An arginine on a strand of EsaM, the target, stands out in a site that also offers aromatic rings, small polar side chains and exposed loop backbone. The binder is an antibody Fv. Its structures and all the effects on binding described here are inferred by computation, and none is measured.

Target sequence: MDLQWQRQTELWLRLMGASPQPSANSLTLNRGRDRVFLEQDQGRARLTLARSLPVPQRQPTLLRLLQLLQPEAGGGIPLRTWLAGDALWISAAAPPDSGAEQWTELARRQRRLLDRVMENPNENGQ

Starting design: VH: QVQLVQSGAEVKKPGASVKVSCKAFGYTFTDYIMHWVRQAPGQGLEWVGWILPSRSITNYAQKFQGRVTMTRDTSISTAYMELSRLRSDDTAVYYCARELDRGRRLDIWGQGTMVTVSS VL: DIQMTQSPSSVSASVGDRVTIACRASESVDDDLNWYQQRPGKAPQLLIYAASNLESGVPSRFSGSGSGTDFTLTINSLQPEDFATYYCQQTYYIHWTFGGGTKLEIK

Predicted structure:
């Protein structure tokens, strides 16, 4: 049993405001339209966010996000992004030796980045 | 054109295991979460769990933890659900269904697989 | 787990009638509530997602409303093909739950 992983995932769930779940090599949360994945990846945590988007927004949002992932925008953690199904995906490995606090901040950063790309208000005034 | 085709009906004794398959056609299998939902005769729908085929990430209803295993073979676009230590109250039709992330909705369902557990 | 309570458990109505089916969640699920139709011997079919969005190909006589804990499915001009059982389902939590179902019988 990996007791450090178990302890950190239990703390991560609390920091994310989620209901308790059994510890596992991967955990998943719903956050509004977002699905957040925590995986154990080669001794490190990996944080992945999937946000569903209407068809017309998918390609433009991906392109704007890729523009923001220029070297000066990176924040020191490599992020990968892609479209699959009806969602935009962002994924990053957490720093080595990181714990629940760093994982929570990485998940929040991913969400803030997507929010910034989509900052224009919904144009539906109907 | 888009469809899910499930394996045929099964009859099992208590204590055995069953493995139901679900083959996807007409869409990119690895792009969408696959759910399993069951329905006992004359009863309502009961969620069993899901698998993300691209990463083999699973999530199971607490009631099935330790008895259910969901897997897939991406080379043949097929998802599987295995239920072990069968009891008579596991008798049900088992459906696979594709999730669309937007709205978290099950838009395409398989035809269902009847699993009968009797002594 | 979130409990989803549907009412009534069954209803009989005539073609052309307006029918309303209720679904109540034990805790708030925001608008993460879907509706499915299941005809006898068939797999369920999606009608409404996110409380009020009509799935493509579903007739406009179906509508959904509500948020939080109280939700309603309405059929505004009942047709013979609407004879079925209807299920609500919450998707707010990672562990999904369905309502117990409402059987609609057409006289």
């Amino acid at each position: 049993m990996d007791l450090q992983w178990q302890r950190q995932t239990e703390l991560w769930l609390r920091l994310m405001g989620a209901s308790p779940q059994p510890s596992a090599n991967s955990l998943t949360l719903n956050r509004g339209r977002d699905r957040v994945f925590l995986e154990q990846d080669q001794g490190r945590a990996r944080l992945t966010l999937a946000r569903s988007l209407p068809v017309p927004q998918r390609q433009p949002t991906l392109l704007r996000l890729l523009q923001l992932l220029q070297p000066e925008a990176g924040g020191g953690i490599p992020l990968r992004t892609w479209l699959a199904g009806d969602a935009l995906w962002i994924s990053a490995a957490a720093p080595p030796d990181s714990g629940a606090e760093q994982w929570t901040e990485l998940a929040r950063r991913q969400r803030r980045l997507l929010d910034r790309v989509m900052e224009n208000p919904n144009e539906n005034g109907q | 054109q888009v469809q899910l085709v499930q394996s045929g009906a099964e009859v099992k004794k208590p204590g055995a295991s069953v493995k139901v398959s679900c083959k996807a056609f007409g869409y990119t299998f690895t792009d969408y979460i696959m759910h399993w939902v069951r329905q006992a005769p004359g009863q309502g729908l009961e969620w069993v769990g899901w698998i993300l085929p691209s990463r083999s990430i699973t999530n199971y209803a607490q009631k099935f933890q330790g008895r259910v295993t969901m897997t897939r073979d991406t080379s043949i676009s097929t998802a599987y659900m295995e239920l072990s230590r069968l009891r008579s109250d596991d008798t049900a039709v088992y459906y696979c269904a594709r999730e669309l992330d937007r709205g978290r909705r099950l838009d395409i369902w398989g035809q269902g697989t009847m699993v009968t557990v009797s002594s | 787990d979130i409990q989803m309570t549907q009412s009534p458990s069954s209803v009989s109505a005539s073609v052309g009638d307006r029918v309303t089916i209720a679904c109540r969640a034990s805790e708030s699920v925001d608008d993460d509530l879907n509706w499915y139709q299941q005809r006898p011997g068939k797999a369920p079919q999606l009608l409404i997602y996110a409380a009020s969005n009509l799935e493509s190909g579903v007739p406009s006589r179906f509508s959904g409303s509500g948020s939080g804990t109280d939700f309603t499915l309405t059929i505004n001009s009942l047709q013979p093909e609407d004879f079925a059982t209807y299920y609500c389902q919450q998707t707010y939590y990672i562990h999904w739950t369905f309502g117990g179902g409402t059987k609609l019988e057409i006289k």

Numbering runs sequentially along each chain. Antibody residues are marked HC (heavy chain) or LC (light chain), and unmarked residues belong to EsaM.

Round 1. What do HC p.Asp31Met and HC p.Ile33Asp do to the starting design?

Result: The variant scores far below it and is dropped. HC Asp31 originally touches Ala84 and hydrogen-bonds to the Gly85 backbone, while HC Ile33 lies against Arg35. The variant cannot be placed reliably, so its contacts are unknown.

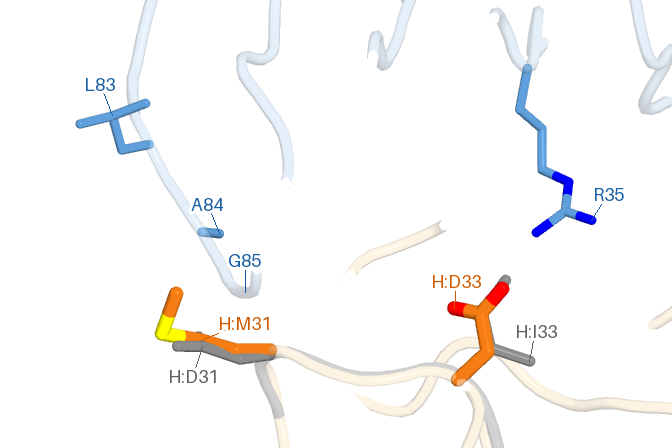
HC p.Asp31Met and HC p.Ile33Asp are overlaid on the earlier pose near Arg35, Ala84 and Gly85, with old side chains gray, new ones orange and target residues blue. In every panel, a dashed line is a polar contact in that particular model; the text follows the consensus of the predictions, so the two can differ.

Round 2. How do HC p.Arg104Phe, LC p.Asp30Ser and LC p.Ile94Val fare together?

Result: They rank far lower, and the starting design stays. Beforehand, HC Arg104 hydrogen-bonds to the backbone of Gly32 and Asp34, LC Ile94 meets Thr28, and LC Asp30 has no stable partner. No dependable model of the new complex shows which mutation matters.

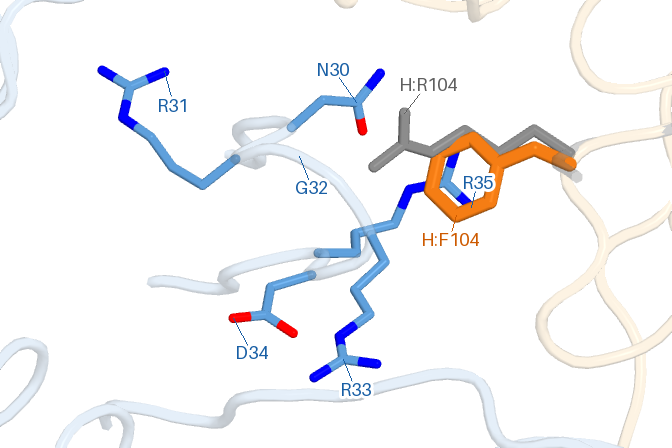
HC p.Arg104Phe is overlaid on the earlier pose beside Asn30, Gly32 and Asp34.

Round 3. What happens with LC p.Ile94Val alone?

Result: Predicted binding is improved, and the mutation is kept. Valine, one carbon smaller, preserves this CDR-L3 contact with Thr28. HC Asn59 gains a hydrogen bond to Thr28, and HC Asp101 no longer sits near the like-charged Asp86, although HC Arg102 loses its backbone bond there. The smaller side chain may let neighbouring loops settle more comfortably.

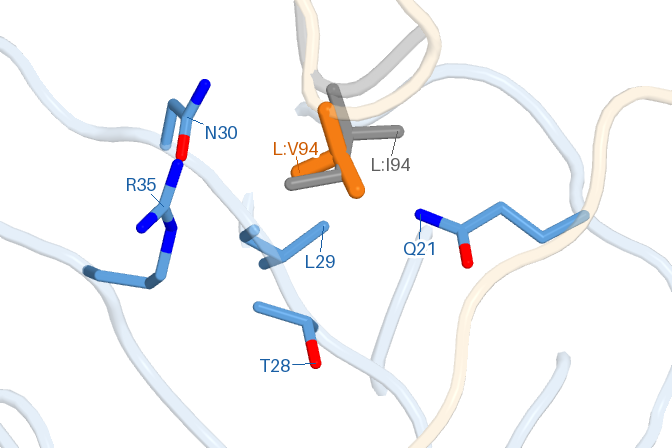
LC p.Ile94Val is shown with Thr28, Leu29 and Asn30.

Round 4. Where do HC p.Asp31Thr and HC p.Leu52Trp leave the design?

Result: It scores far below the best design so far, and both are discarded. HC Leu52, in CDR-H2, rests against Phe37 and Trp89. Tryptophan might crowd these rings, or threonine might disturb the Gly85 contact, but the new pose is too uncertain to tell.

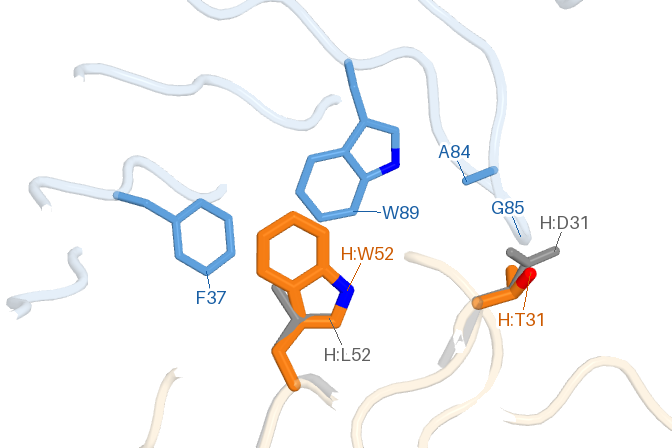
HC p.Leu52Trp and HC p.Asp31Thr are overlaid on the earlier pose near Phe37, Gly85 and Trp89.

Round 5. What follows from HC p.Tyr32Leu with LC p.Val94Thr?

Result: The modelled interface deteriorates sharply, so neither is kept. The old residues touch Gly85 and Thr28, respectively. One mutation removes a ring and the other swaps a methyl for a hydroxyl, but their effects cannot be separated, and no trustworthy pose emerges.

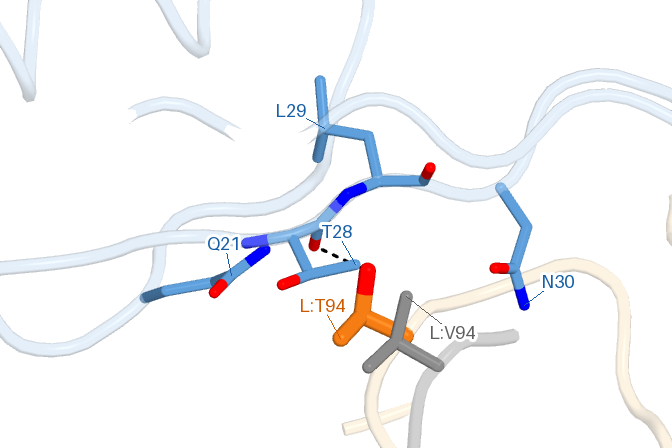
LC p.Val94Thr appears beside Thr28, Leu29 and Asn30.

Round 6. How does LC p.Val94Ser compare?

Result: Predicted binding is greatly reduced, and valine stays. The complex is not reliably modelled, but small, polar serine plausibly lacks the nonpolar surface that valine sets against Thr28.

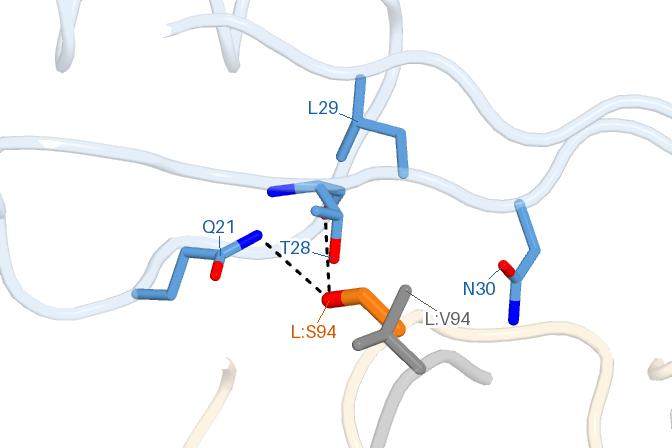
LC p.Val94Ser is drawn with Gln21, Thr28 and Asn30.

Round 7. What is the effect of HC p.Ile57Asp, HC p.Glu99Asp and LC p.Thr91Ile?

Result: The variant ranks far lower and is set aside. Previously, HC Ile57 lies against Ser26, Phe37 and Glu39, HC Glu99 forms a salt bridge with Arg35, and LC Thr91 has a backbone bond to Asn30. An acid near Glu39 could be repelled, and a shorter one could miss Arg35, though no credible pose confirms either.

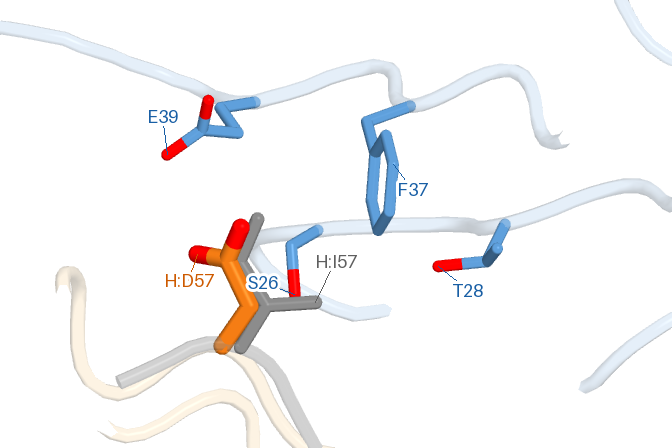
HC p.Ile57Asp is overlaid on the earlier pose near Ser26, Phe37 and Glu39.

Round 8. What does HC p.Arg104Phe do by itself?

Result: It scores far below the best design so far and is dropped. Phenylalanine's ring cannot donate the hydrogen bonds that this CDR-H3 arginine gives Gly32 and Asp34. The design at this stage may depend on them, but the variant's placement is uncertain.

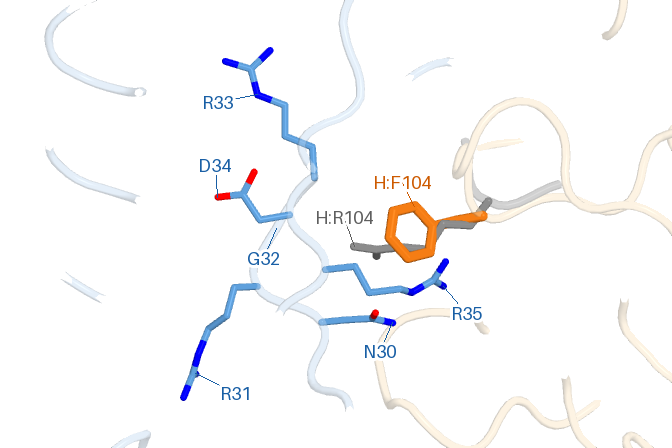
HC p.Arg104Phe is superimposed on the earlier pose by Gly32, Asp34 and Arg35.

Round 9. And HC p.Arg104Ala?

Result: Predicted binding is again greatly reduced, so arginine remains. Alanine offers neither side-chain hydrogen bonds nor much surface for Asn30. Removing the positive charge near Arg35 apparently does not compensate here, and no clear pose forms.

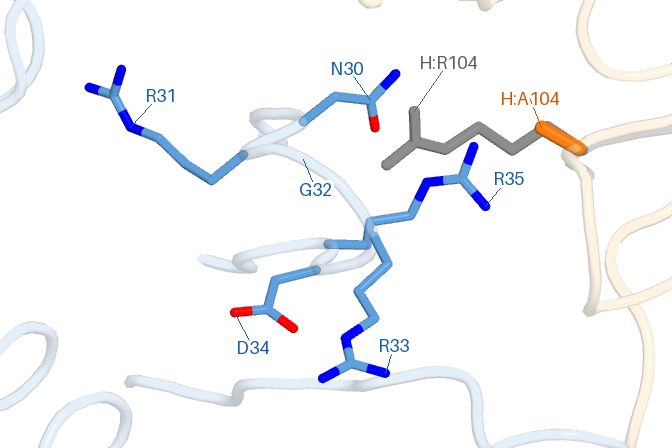
HC p.Arg104Ala is overlaid on the earlier pose near Asn30, Gly32 and Arg35.

Round 10. How does the design respond to HC p.Asp101Met and LC p.Tyr92Lys?

Result: The modelled interface improves greatly, and both are carried forward. HC Met101, in CDR-H3, keeps the backbone bond to Asp86 and reaches Ala50 and Trp89, while LC Lys92 retains the backbone bond to Asn30. Elsewhere, HC Trp50 meets Phe37 and HC Arg102 regains Asp86, though HC Asn59 loses Thr28 and HC Gln65 loses Pro22. Flexible methionine covering a nonpolar patch is a plausible explanation, but neither mutation is tested alone.

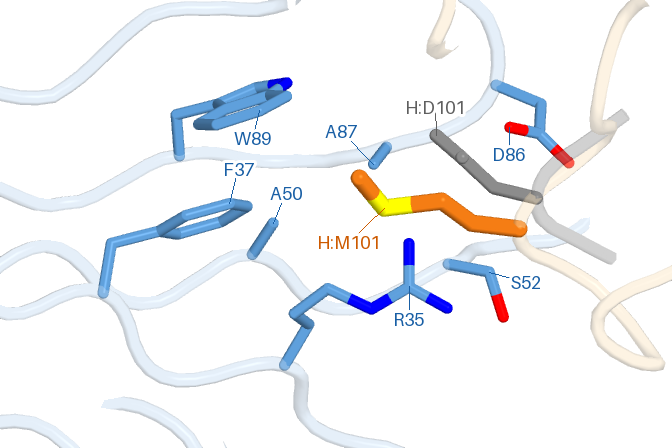
HC p.Asp101Met is shown among Arg35, Ala50, Asp86 and Trp89.

Round 11. What comes of HC p.Asp31Leu, LC p.Tyr93Glu and LC p.Val94Tyr?

Result: This combination ranks far lower and is discarded. HC Leu31 still touches Ala84 and bonds to Gly85 through its backbone. LC Glu93 hydrogen-bonds to Ser19, whereas its predecessor only grazes Asn30, and LC Tyr94 leaves Thr28 for Gln21 and Pro22. HC Leu52 and HC Ile57 both lose Phe37, suggesting a shift that sacrifices central packing.

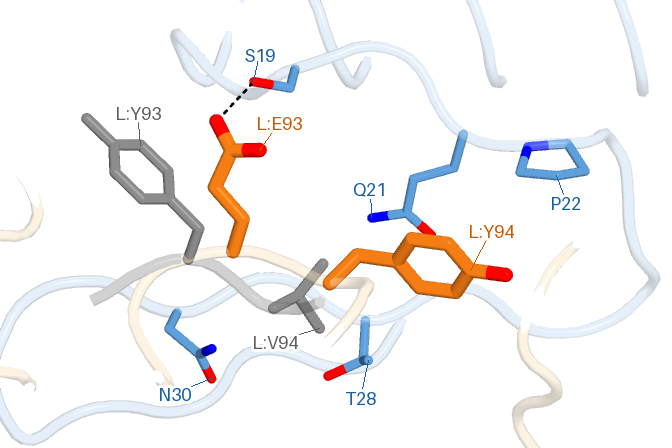
LC p.Val94Tyr and LC p.Tyr93Glu appear with Ser19, Gln21, Pro22 and Thr28.

Round 12. How do HC p.Leu52Phe and HC p.Arg104Ser perform?

Result: Predicted binding is reduced, and neither is kept. HC Phe52 holds Trp89 but loses Phe37. HC Ser104 hydrogen-bonds to Asn30 and Arg35 instead of Gly32. HC Ile33 moves from Arg35 to Phe37, and LC Lys92 loses its Asn30 bond. New heavy-chain bonds to Ser26 seem insufficient compensation.

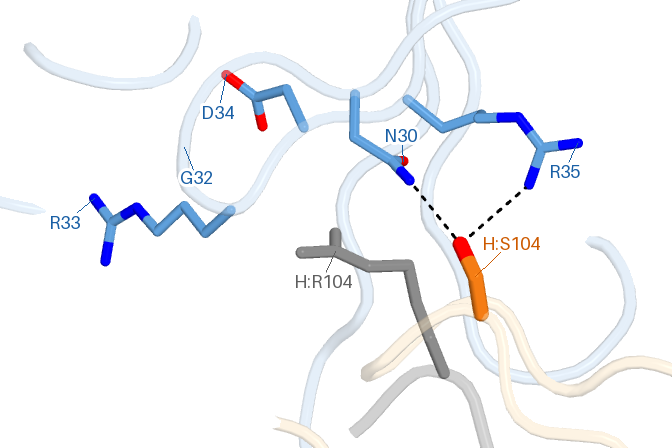
HC p.Arg104Ser is drawn beside Asn30, Gly32 and Arg35.

Round 13. What about HC p.Arg104Gln with LC p.Val94Leu?

Result: The pair scores far below the best design so far and is dropped. HC Gln104 trades the Gly32 bond for bonds to Asn30 and Arg35, and LC Leu94 touches Leu29 as well as Thr28. These contacts do not explain so large a decline.

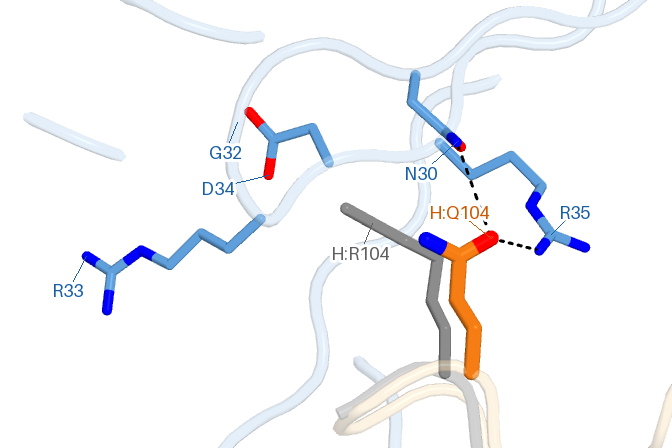
HC p.Arg104Gln is shown near Asn30, Gly32 and Arg35.

Round 14. What happens with HC p.Arg102Gln, HC p.Arg104Phe and LC p.Trp96Thr?

Result: The variant ranks higher, and all three are carried forward. HC Gln102 keeps the backbone bond to Asp86. HC Phe104 gives up the Gly32 bond and lies against Asn30 and Arg35, with no like charge to oppose the latter. LC Thr96 loses tryptophan's faint Arg35 contact. HC Met101 adds Arg35 and Ser52, and HC Asn59 regains Thr28, while HC Trp50 loses Phe37 and LC Lys92 its Asn30 bond.

Less positive charge and more packing around Arg35 may help. Since the same phenylalanine ranks far lower in round 8, its effect appears to depend on the surrounding residues.

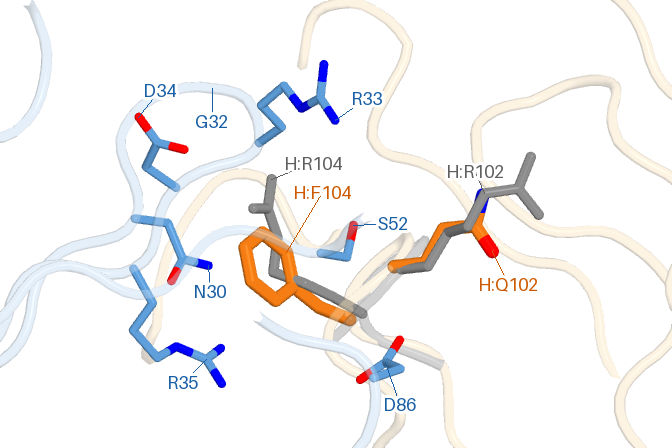
HC p.Arg104Phe and HC p.Arg102Gln appear with Asn30, Arg35, Ser52 and Asp86.

Round 15. Where do HC p.Met101Phe, HC p.Gln102Glu and HC p.Phe104Arg lead?

Result: Predicted binding is essentially unchanged, and they are not adopted. HC Phe101 keeps methionine's partners except Ser52. HC Glu102 retains the backbone bond but brings negative charge near Asp86. HC Arg104 restores the bonds to Gly32 and Asp34, along with the like charge beside Arg35. Gains and costs may cancel.

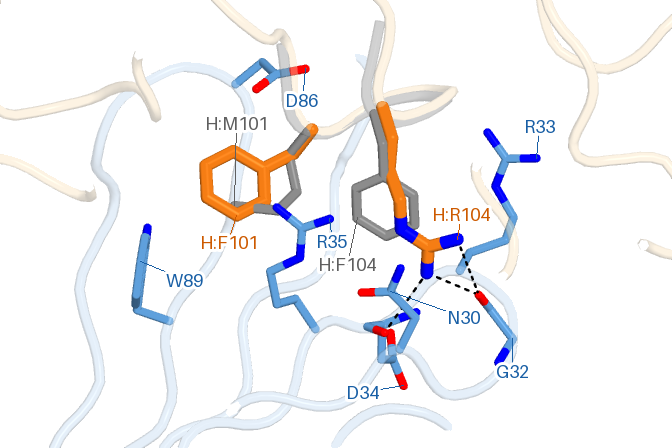
HC p.Met101Phe and HC p.Phe104Arg are drawn with Gly32, Arg35, Asp86 and Trp89.

Round 16. What does LC p.Lys92Ser do?

Result: It ranks about level with the best design so far, and lysine stays. Either residue only brushes Asn30, so this CDR-L3 side chain probably contributes little here.

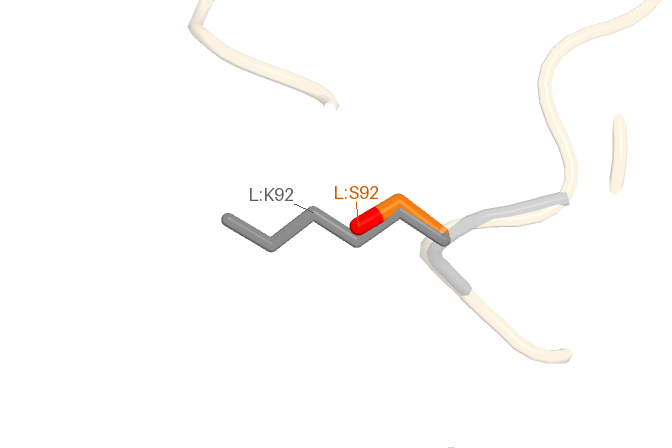
LC p.Lys92Ser is shown with no target residue close enough to draw.

The best design overall comes from round 14. It scores far above the start, and its interface is predicted with confidence. It carries HC p.Asp101Met, HC p.Arg102Gln, HC p.Arg104Phe, LC p.Tyr92Lys, LC p.Ile94Val and LC p.Trp96Thr.

Final design: VH: QVQLVQSGAEVKKPGASVKVSCKAFGYTFTDYIMHWVRQAPGQGLEWVGWILPSRSITNYAQKFQGRVTMTRDTSISTAYMELSRLRSDDTAVYYCARELMQGFRLDIWGQGTMVTVSS VL: DIQMTQSPSSVSASVGDRVTIACRASESVDDDLNWYQQRPGKAPQLLIYAASNLESGVPSRFSGSGSGTDFTLTINSLQPEDFATYYCQQTKYVHTTFGGGTKLEIK

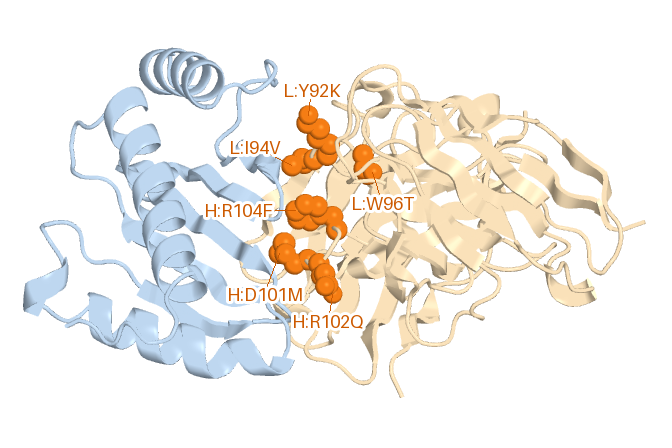
The whole final complex is shown with the target pale blue, the binder pale orange and the side chains that differ from the start as orange spheres.

The predictions favor a binder that surrounds Arg35, with a salt bridge from HC Glu99 and packing from HC Ile33, HC Met101 and HC Phe104. HC position 101 appears to suit a large nonpolar side chain reaching Ala50 and Trp89. HC position 104 takes arginine or, with suitable neighbours, phenylalanine, while designs with alanine, serine or glutamine there rank lower. At LC position 94, compact, nonpolar valine against Thr28 outranks both isoleucine and serine.

On the weaker evidence of combined mutations, the predictions also favor keeping aliphatic HC Leu52 and HC Ile57 against Phe37, and HC Asp31 and HC Tyr32 against Gly85. They argue against aromatic rings at HC position 52, an acid facing Glu39, a shorter acid at HC position 99, and bulky or polar side chains at LC position 94.